User: What surface does this minibinder cover on its target, a universal stress protein family member from Desulfovibrionaceae?

Target sequence: MPMSFSKILLPVDGSEHARLALRHALALAEGGSTVVLVHSYGDIPALIGGEAREQLMKECVTEADALLEPYRTALSGAGVPYVEHVVVGAPVQAILSVCEREACDLIVMGSRGLTDFEGMVMGSVAHGVLHQSTVPVLVAR

Starting binder, 64 residues: DEYFELRLSGDASFYLSRKAFDSLNLDFESLKEMMRQVASKLGDPDGVYEFVYDGNRRFRFRIR

In silico complex, binder last:
Amino acid sequence: MPMSFSKILLPVDGSEHARLALRHALALAEGGSTVVLVHSYGDIPALIGGEAREQLMKECVTEADALLEPYRTALSGAGVPYVEHVVVGAPVQAILSVCEREACDLIVMGSRGLTDFEGMVMGSVAHGVLHQSTVPVLVAR
Amino acid sequence: DEYFELRLSGDASFYLSRKAFDSLNLDFESLKEMMRQVASKLGDPDGVYEFVYDGNRRFRFRIR
């Protein structure tokens, strides 16, 4: 029986490695597959509240929207349905939580993100995800 | 924690954590077929697999 994935989780952060991951996600998508895009702001300290927190969240939403636009264009151009999750929290936990909530059956992600230094072989987010995931993880390099 | 790493090409590696492997409930031949299909979709039919199981076992085979 041919293997197919119905929901593919694709974490994004604007890095080159995240864009490589998109290429693999498109190749693995079949008619009827959905790509679930996820971006995490990272933690917002609990002590930041009121108008300062509200302003910070607005900036994060604007940045996330800009980050997502190339992915939307690529997925729409390929005719691949997608949904988006922009969440607050540590990236590894955000990724695993969305994967569970959306019932994704594959994670496709880059080996490094924007905050990883050039010499890293495997970024901390990718490392955390591949060790904790309950679904297969394809890591693009 | 331990995981299975299946190297497809210089572009990507496919990983299965212990949890993911257990939840898939696959025998070895089914896993091999899954990896063949993944490699084919990615345009890498000659991919090389390396399994690390319990930290002590390494298996390397070609998909073909």
């Amino acid at each position: 029986m041919p293997m197919s994935f119905s929901k593919i989780l694709l974490p994004v952060d604007g890095s080159e490695h995240a864009r490589l991951a998109l290429r693999h996600a498109l190749a693995l998508a079949e008619g009827g597959s959905t790509v679930v895009l996820v971006h995490s702001y990272g933690d917002i300290p609990a002590l930041i509240g009121g108008e300062a927190r509200e302003q910070l969240m607005k900036e994060c939403v604007t940045e996330a929207d800009a980050l997502l636009e190339p992915y939307r264009t690529a997925l729409s151009g390929a005719g691949v349905p997608y949904v988006e999750h922009v969440v607050v929290g540590a990236p590894v936990q955000a990724i695993l939580s969305v994967c569970e909530r959306e019932a994704c059956d594959l994670i496709v992600m880059g080996s490094r993100g924007l905050t990883d230094f050039e010499g890293m072989v495997m970024g901390s987010v990718a490392h955390g995800v591949l060790h904790q995931s309950t679904v297969p993880v394809l890591v693009a390099r | 924690d331990e995981y299975f790493e299946l190297r497809l090409s210089g572009d990507a590696s496919f990983y299965l954590s212990r949890k993911a492997f257990d939840s898939l409930n696959l025998d070895f031949e089914s896993l091999k077929e899954m990896m063949r299909q993944v490699a084919s979709k990615l345009g890498d039919p000659d991919g090389v697999y390396e399994f690390v199981y319990d930290g002590n076992r390494r298996f390397r085979f070609r998909i073909r």

Expert: It covers a strand edge and the largely hydrophobic surface on either side. The binder's second strand pairs through backbone hydrogen bonds with target V137, V139 and R141. Its first helix lies against the target loop from T134 to P136, while its second reaches target M3, F5 and the helix bearing H24 and L28. These structures and all the binding effects that follow, however plausible, are computed predictions and not measurements.

User: What happens with S13W, F14Y and K41N in the binder?

Expert: This variant ranks far worse than the start. Originally, binder S13 hydrogen-bonds to target R141, F14 rests on target P136 and L138, and K41 forms a salt bridge with target E30. The variant cannot be placed reliably, so crowding along the paired strand and loss of the charge pair are only possible causes.

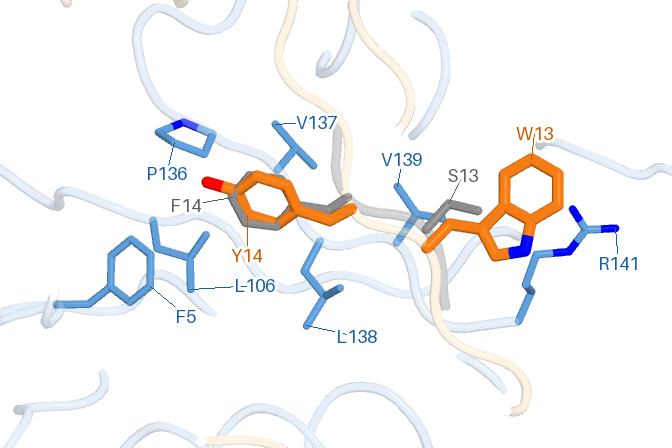
Binder F14Y and S13W near target P136, L138 and R141, with old side chains gray, new ones orange and target residues blue. The close-ups each come from a single predicted structure, whose polar contacts are dashed; a bond that most other predictions lack is treated as absent in the text.

User: How about F14H, A20Y and K41Y?

Expert: Together they are predicted to be severely damaging, and the starting design stays. Histidine makes binder position 14 more polar, while tyrosine puts a large ring where little A20 meets target T134 and V135. Either could spoil the fit, as could losing the lysine's charge, but no dependable complex emerges.

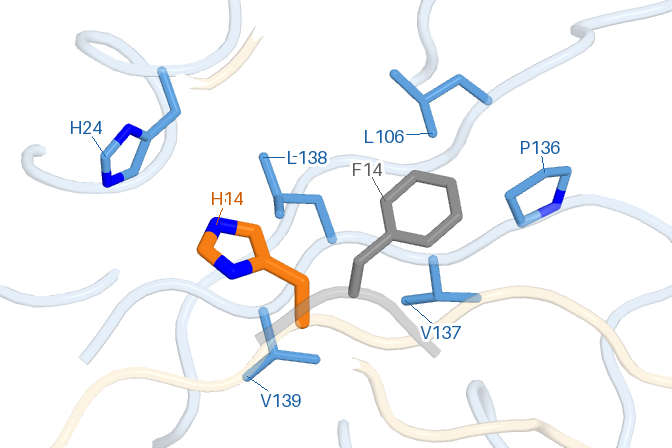
Binder F14H, superimposed on the earlier design's pose, near target L106, P136 and L138.

User: And L16Y, K19R and K41R?

Expert: The variant is less likely to bind than the start, by the model. Binder L16 originally touches target P136, K19 touches target T134, and K41 reaches target L28 and E30. Both arginines preserve charge, which suggests that size or shape matters somewhere in this set, though the new contacts are uncertain.

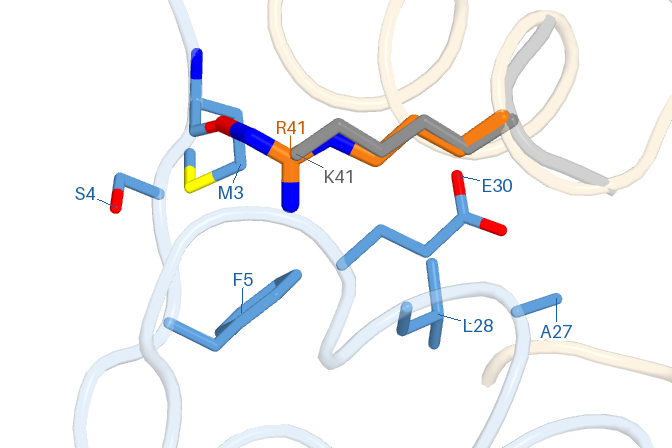
Binder K41R beside target M3, L28 and E30.

User: What do A20H and M34V do?

Expert: They rank worse than the start. Histidine may crowd the target loop that binder A20 sits against, and valine shortens the side chain that reaches target M3 while suiting a helix less well. Without a trustworthy arrangement, both explanations remain inferences.

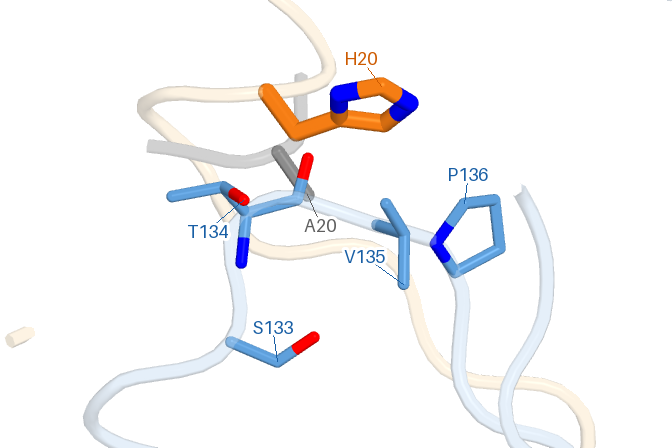
Binder A20H beside target T134 and V135.

User: What about R7P, S9T and K19Y?

Expert: This is expected to be a weaker binder than the start. Binder R7 has no lasting target contact, S9 only grazes target R141, and K19 lies on target T134. Proline removes a backbone hydrogen-bond donor and may disturb the binder's first strand, but the variant's placement is unresolved.

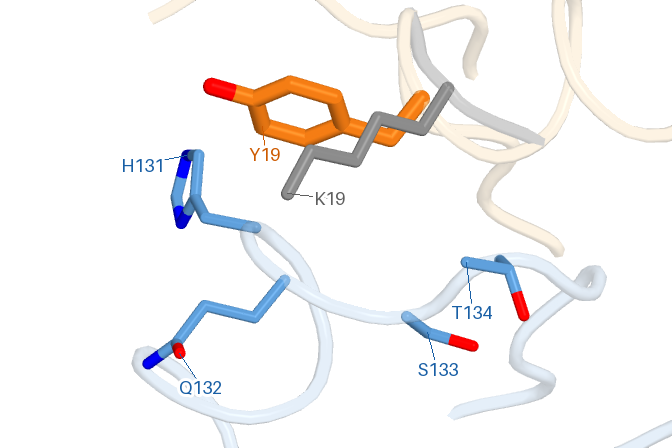
Binder K19Y near target Q132 and T134.

User: How do A12F and K41L fare?

Expert: They are predicted to be tolerated, ranking about level with the start, which is retained. Binder F12 touches target H24 and L138, as alanine does. Binder L41 keeps the contact with target L28 but loses the salt bridge to E30 and the hydrogen bond to M3. Elsewhere, binder D11 gains a backbone hydrogen bond to target H24, and binder Y3 leaves target L130. The salt bridge seems dispensable, although gains may offset losses.

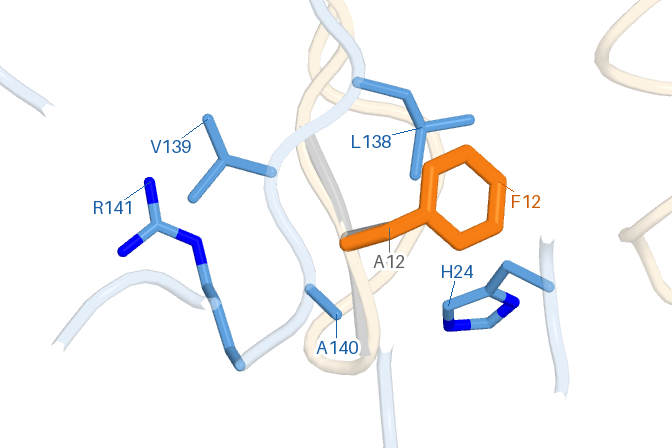
Binder A12F beside target H24 and L138.

User: What follows from Y3E and L42S?

Expert: The pair is predicted to be damaging relative to the start. Binder Y3 originally covers target L130 and H131, and binder L42 sits among target H24, L28 and L138. Smaller, polar replacements plausibly give up packing in both places, though their own contacts cannot be assigned.

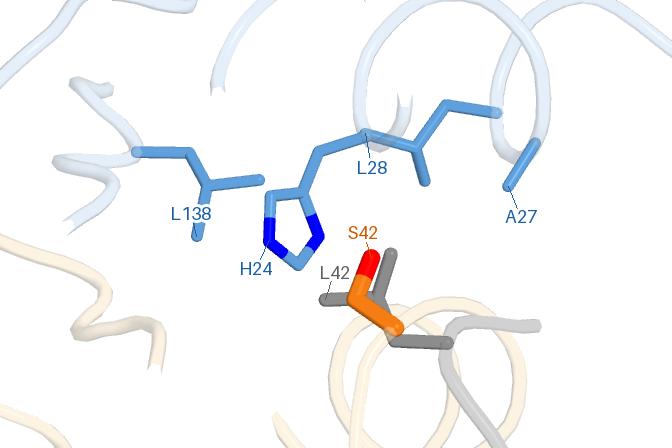
Binder L42S near target H24, L28 and L138.

User: And Y3E with A12Y and L16R?

Expert: That combination ranks far worse than the start, with no reliable binding geometry. It introduces charges where binder Y3 meets target L130 and binder L16 meets target P136, probably a poor match for nonpolar partners. Since phenylalanine fits at binder position 12, ring size alone is an unconvincing explanation.

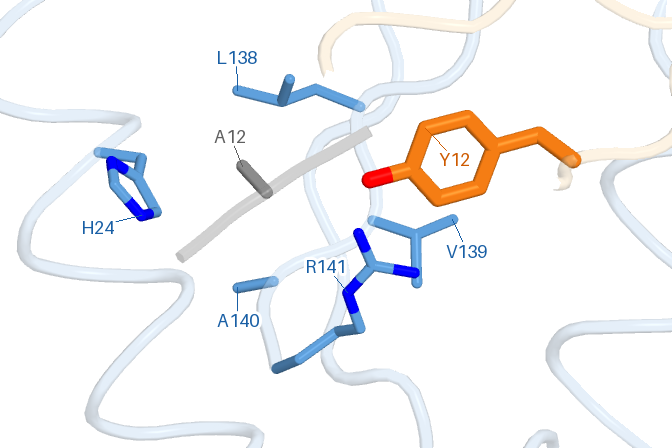
Binder A12Y, superimposed on the earlier design's pose, near target H24 and L138.

User: What about D11E, M35F and Q37E?

Expert: These are predicted to be advantageous, and the variant becomes the best design so far. Binder E11 keeps the backbone pairing with target R141, and F35 makes no consistent target contact. Binder E37 still touches target M3 but loses glutamine's hydrogen bonds to the target backbone, while binder D1 gains one to target H131. These contacts do not clearly explain the gain.

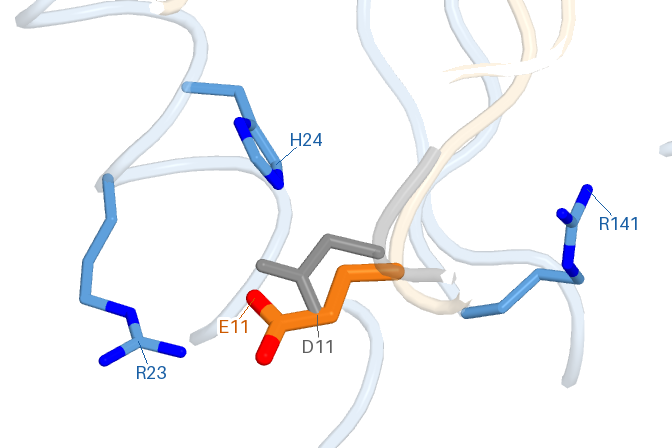
Binder D11E near target R23, H24 and R141.

User: From there, what do L16F and E37Q do?

Expert: They rank worse, so binder L16 and E37 stay. Phenylalanine still meets target P136, and glutamine still meets target M3. Binder L42 gains contact with target H24, but binder R7 now lies near target R141, where repulsion between positive charges may contribute.

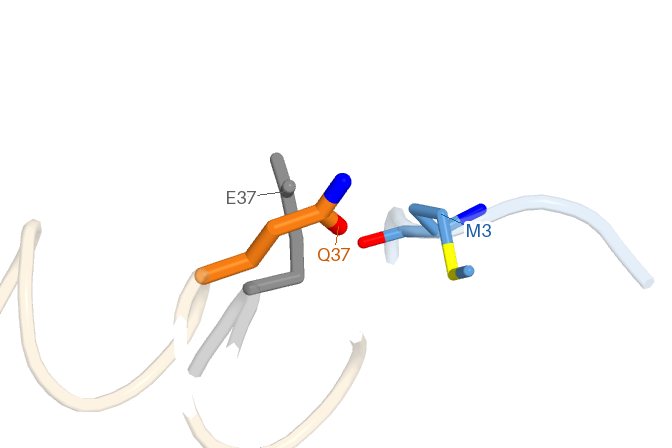
Binder E37Q beside target M3.

User: How about L8I, Y15N and L16P?

Expert: By the model, this variant is much less likely to bind than the best design so far. Binder L8 only brushes target L138, but Y15 lies across target M122, L130 and V139 and pairs with the backbone of V137. Asparagine probably sacrifices that broad packing, and the adjacent proline may distort the strand. No credible new pose is available.

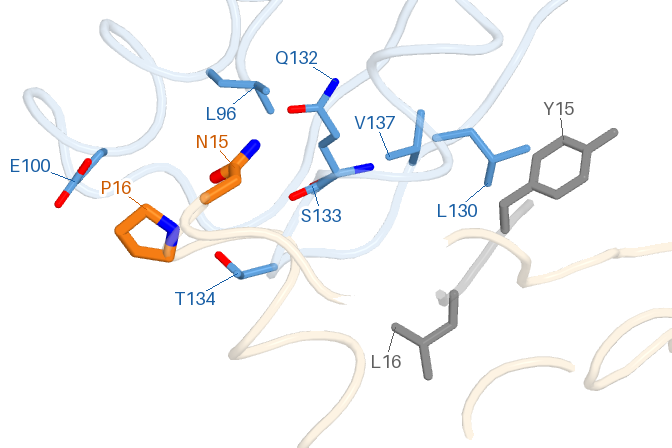
Binder Y15N and L16P, superimposed on the earlier design's pose, near target L130, T134 and V137.

User: And G10Q, F14W and L16K?

Expert: They are predicted to be highly damaging and are dropped. Beforehand, binder G10 skims target R141, while F14 nestles among target F5, L106, P136 and L138. Tryptophan may overfill that hollow, and lysine brings charge beside target P136, though the resulting geometry is uncertain.

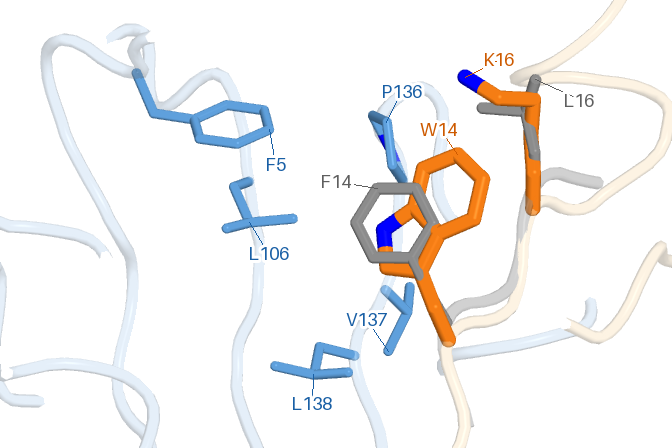
Binder F14W and L16K near target F5, L106, P136 and L138.

User: What happens with L24F, E33G and L42M?

Expert: The variant ranks worse than the best design so far. Binder F24 adds target M1 and V135 to its neighbors, M42 adds target H24, and binder E5 gains a salt bridge with target R141. However, binder R7 approaches that same arginine, binder D1 loses its hydrogen bond to target H131, and glycine may loosen the second helix. Broader contact need not improve a design.

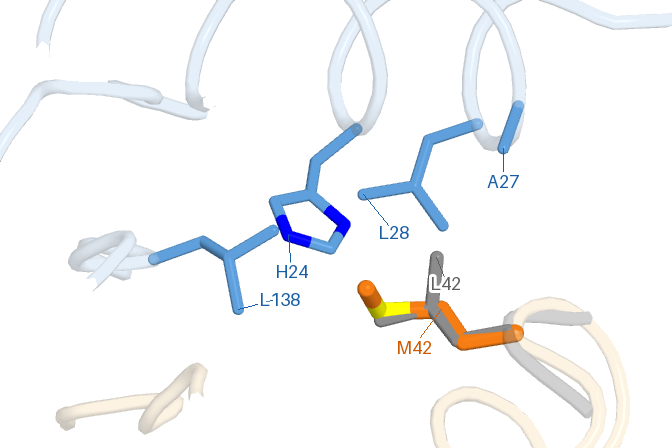
Binder L42M beside target H24, L28 and L138.

User: What about A20L and M34Q?

Expert: A far weaker binder is expected, so neither is kept. Binder A20 fits against target T134 and V135, and M34 lightly touches target M3 and P136. The new contacts are unknown. Leucine, like tyrosine and histidine, may be too large at position 20, although each comes with other substitutions.

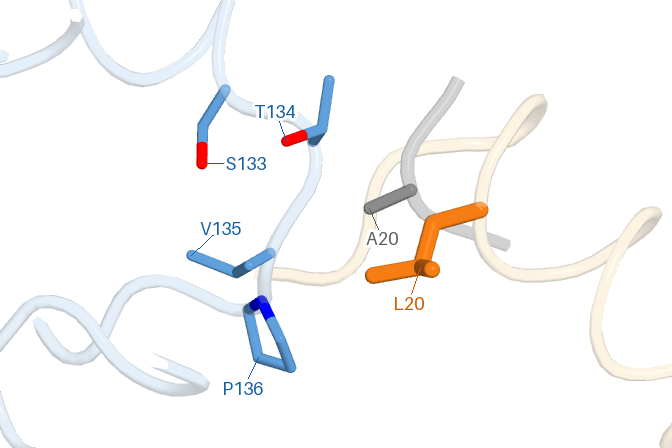
Binder A20L near target T134, V135 and P136.

User: How do F14L and M34L fare?

Expert: This variant is more likely to bind, by the model, and becomes the best design so far. Binder L14 keeps target P136 and L138, adds V137, and gives up F5 and L106. Binder L34 now rests on target F5. The two leucines may share this hydrophobic surface more comfortably, but neither can be credited alone.

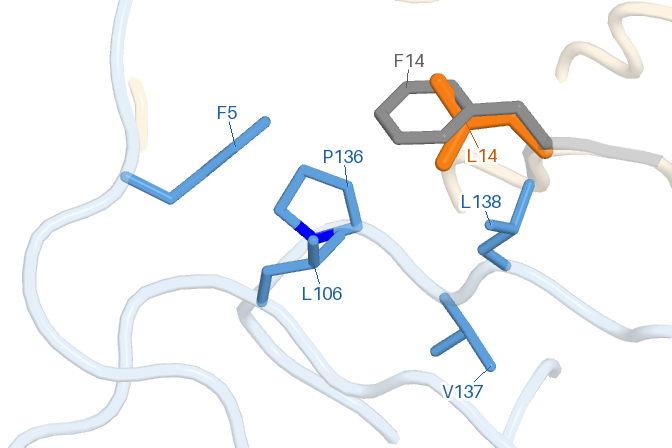
Binder F14L beside target P136, V137 and L138.

User: And G47A with Y53R?

Expert: The pair ranks better and is carried forward. Neither position holds a target contact before or after, although binder S23 now settles against target T134. An indirect effect through the binder's fold is possible, but the contacts leave the cause open.

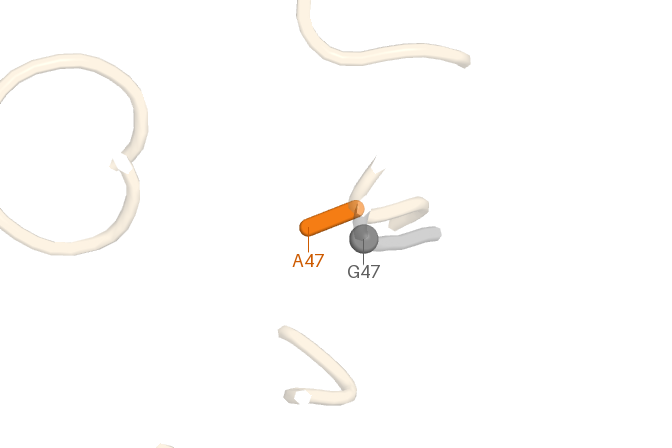
Binder G47A, with no target residue close enough to be drawn.

User: What do K19D, E37Y and K41Y do?

Expert: They rank far worse than the best design so far. Binder Y37 gains packing against target M3, S4 and F5, and binder Y41 hydrogen-bonds to the backbone of target A27 and E30. Yet binder D19 loses lysine's contacts with target Q132 and T134, and binder S23 also leaves T134. Losing hold of that loop may outweigh the tyrosines' additions.

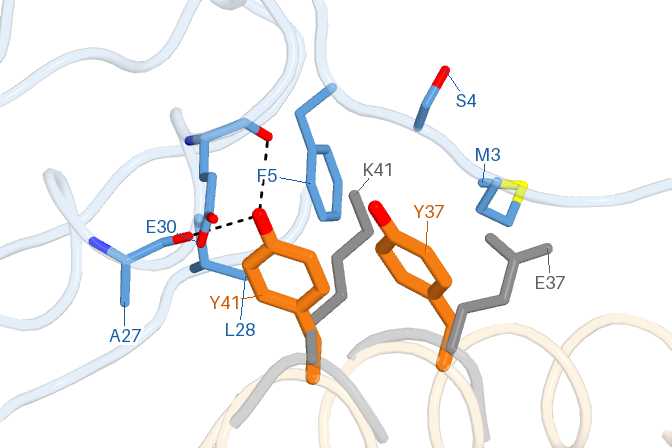
Binder K41Y and E37Y near target M3, F5, A27 and E30.

User: What about S9D, S23A and V48I?

Expert: The result is expected to be a stronger binder, and all three substitutions are kept. Binder A23 touches target T134 as serine does, while positions 9 and 48 still lack stable target contacts. Alanine suits helices and isoleucine suits strands, so a steadier fold is plausible, but no new contact accounts for the gain.

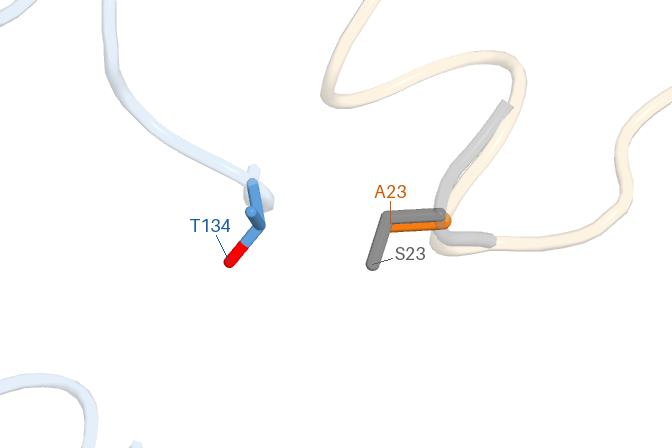
Binder S23A beside target T134.

User: And D44V with F61R?

Expert: These are predicted to be tolerated, with essentially no change in rank, and the best design so far stays. Neither the binder's loop position 44 nor its strand position 61 engages the target, before or after.

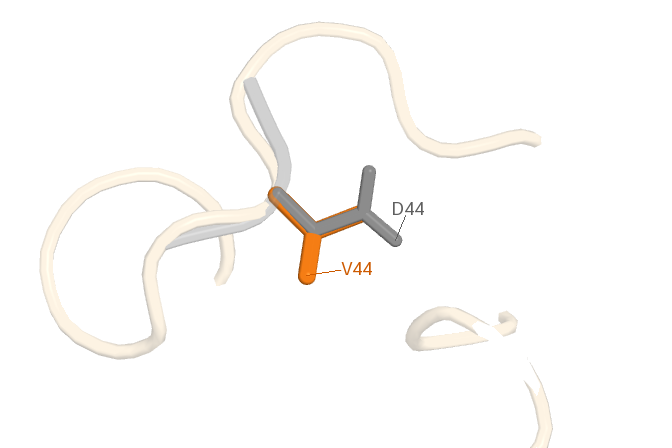
Binder D44V, with no target residue near enough to be shown.

User: Which design is best overall?

Expert: It is the one carrying S9D, D11E, F14L, S23A, M34L, M35F, Q37E, G47A, V48I and Y53R. It ranks far better than the start, and its interface is predicted with confidence.

Final sequence: DEYFELRLDGEASLYLSRKAFDALNLDFESLKELFREVASKLGDPDAIYEFVRDGNRRFRFRIR

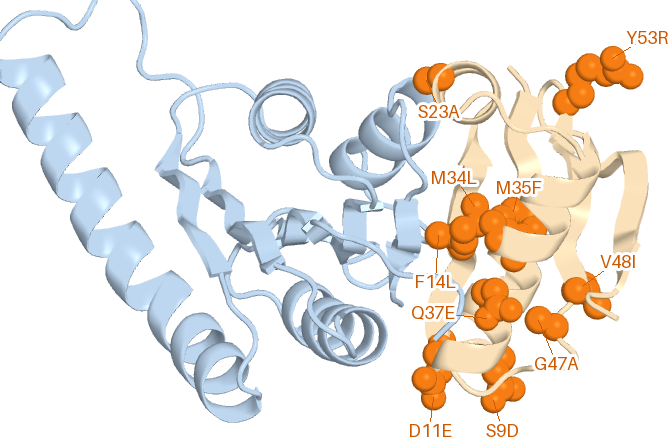
The whole final complex, with the target pale blue, the binder pale orange and side chains that differ from the start as orange spheres.

User: What does this target want from a binder?

Expert: The predictions favor an intact pairing strand, with binder positions 11, 13 and 15 bonded to the backbone of target R141, V139 and V137. Along it, binder S13 offers a hydroxyl to target R141, Y15 spreads a ring over target M122, L130 and V139, and leucines at 14 and 16 cover target P136, with the former also reaching L138. Binder position 12 accommodates alanine or phenylalanine. Nearby, binder D1 and Y3 meet target H131, and binder E5 pairs with the charge of target R141.

Against the target loop around T134, the favored binder residues are a long lysine at 19 and small alanines at 20 and 23, with L24 on target P136. The second helix supplies aliphatic packing, with binder L34 and V38 on target F5 and binder K41 and L42 on target L28. A salt bridge to target E30 appears optional.

The predictions argue against proline in the binder's strands, bulk at 20, larger or more polar rings at 14, charge or rings at 16, and short polar replacements at 3, 15, 19 or 42. Because the substitutions come in groups, each of these preferences is an inference.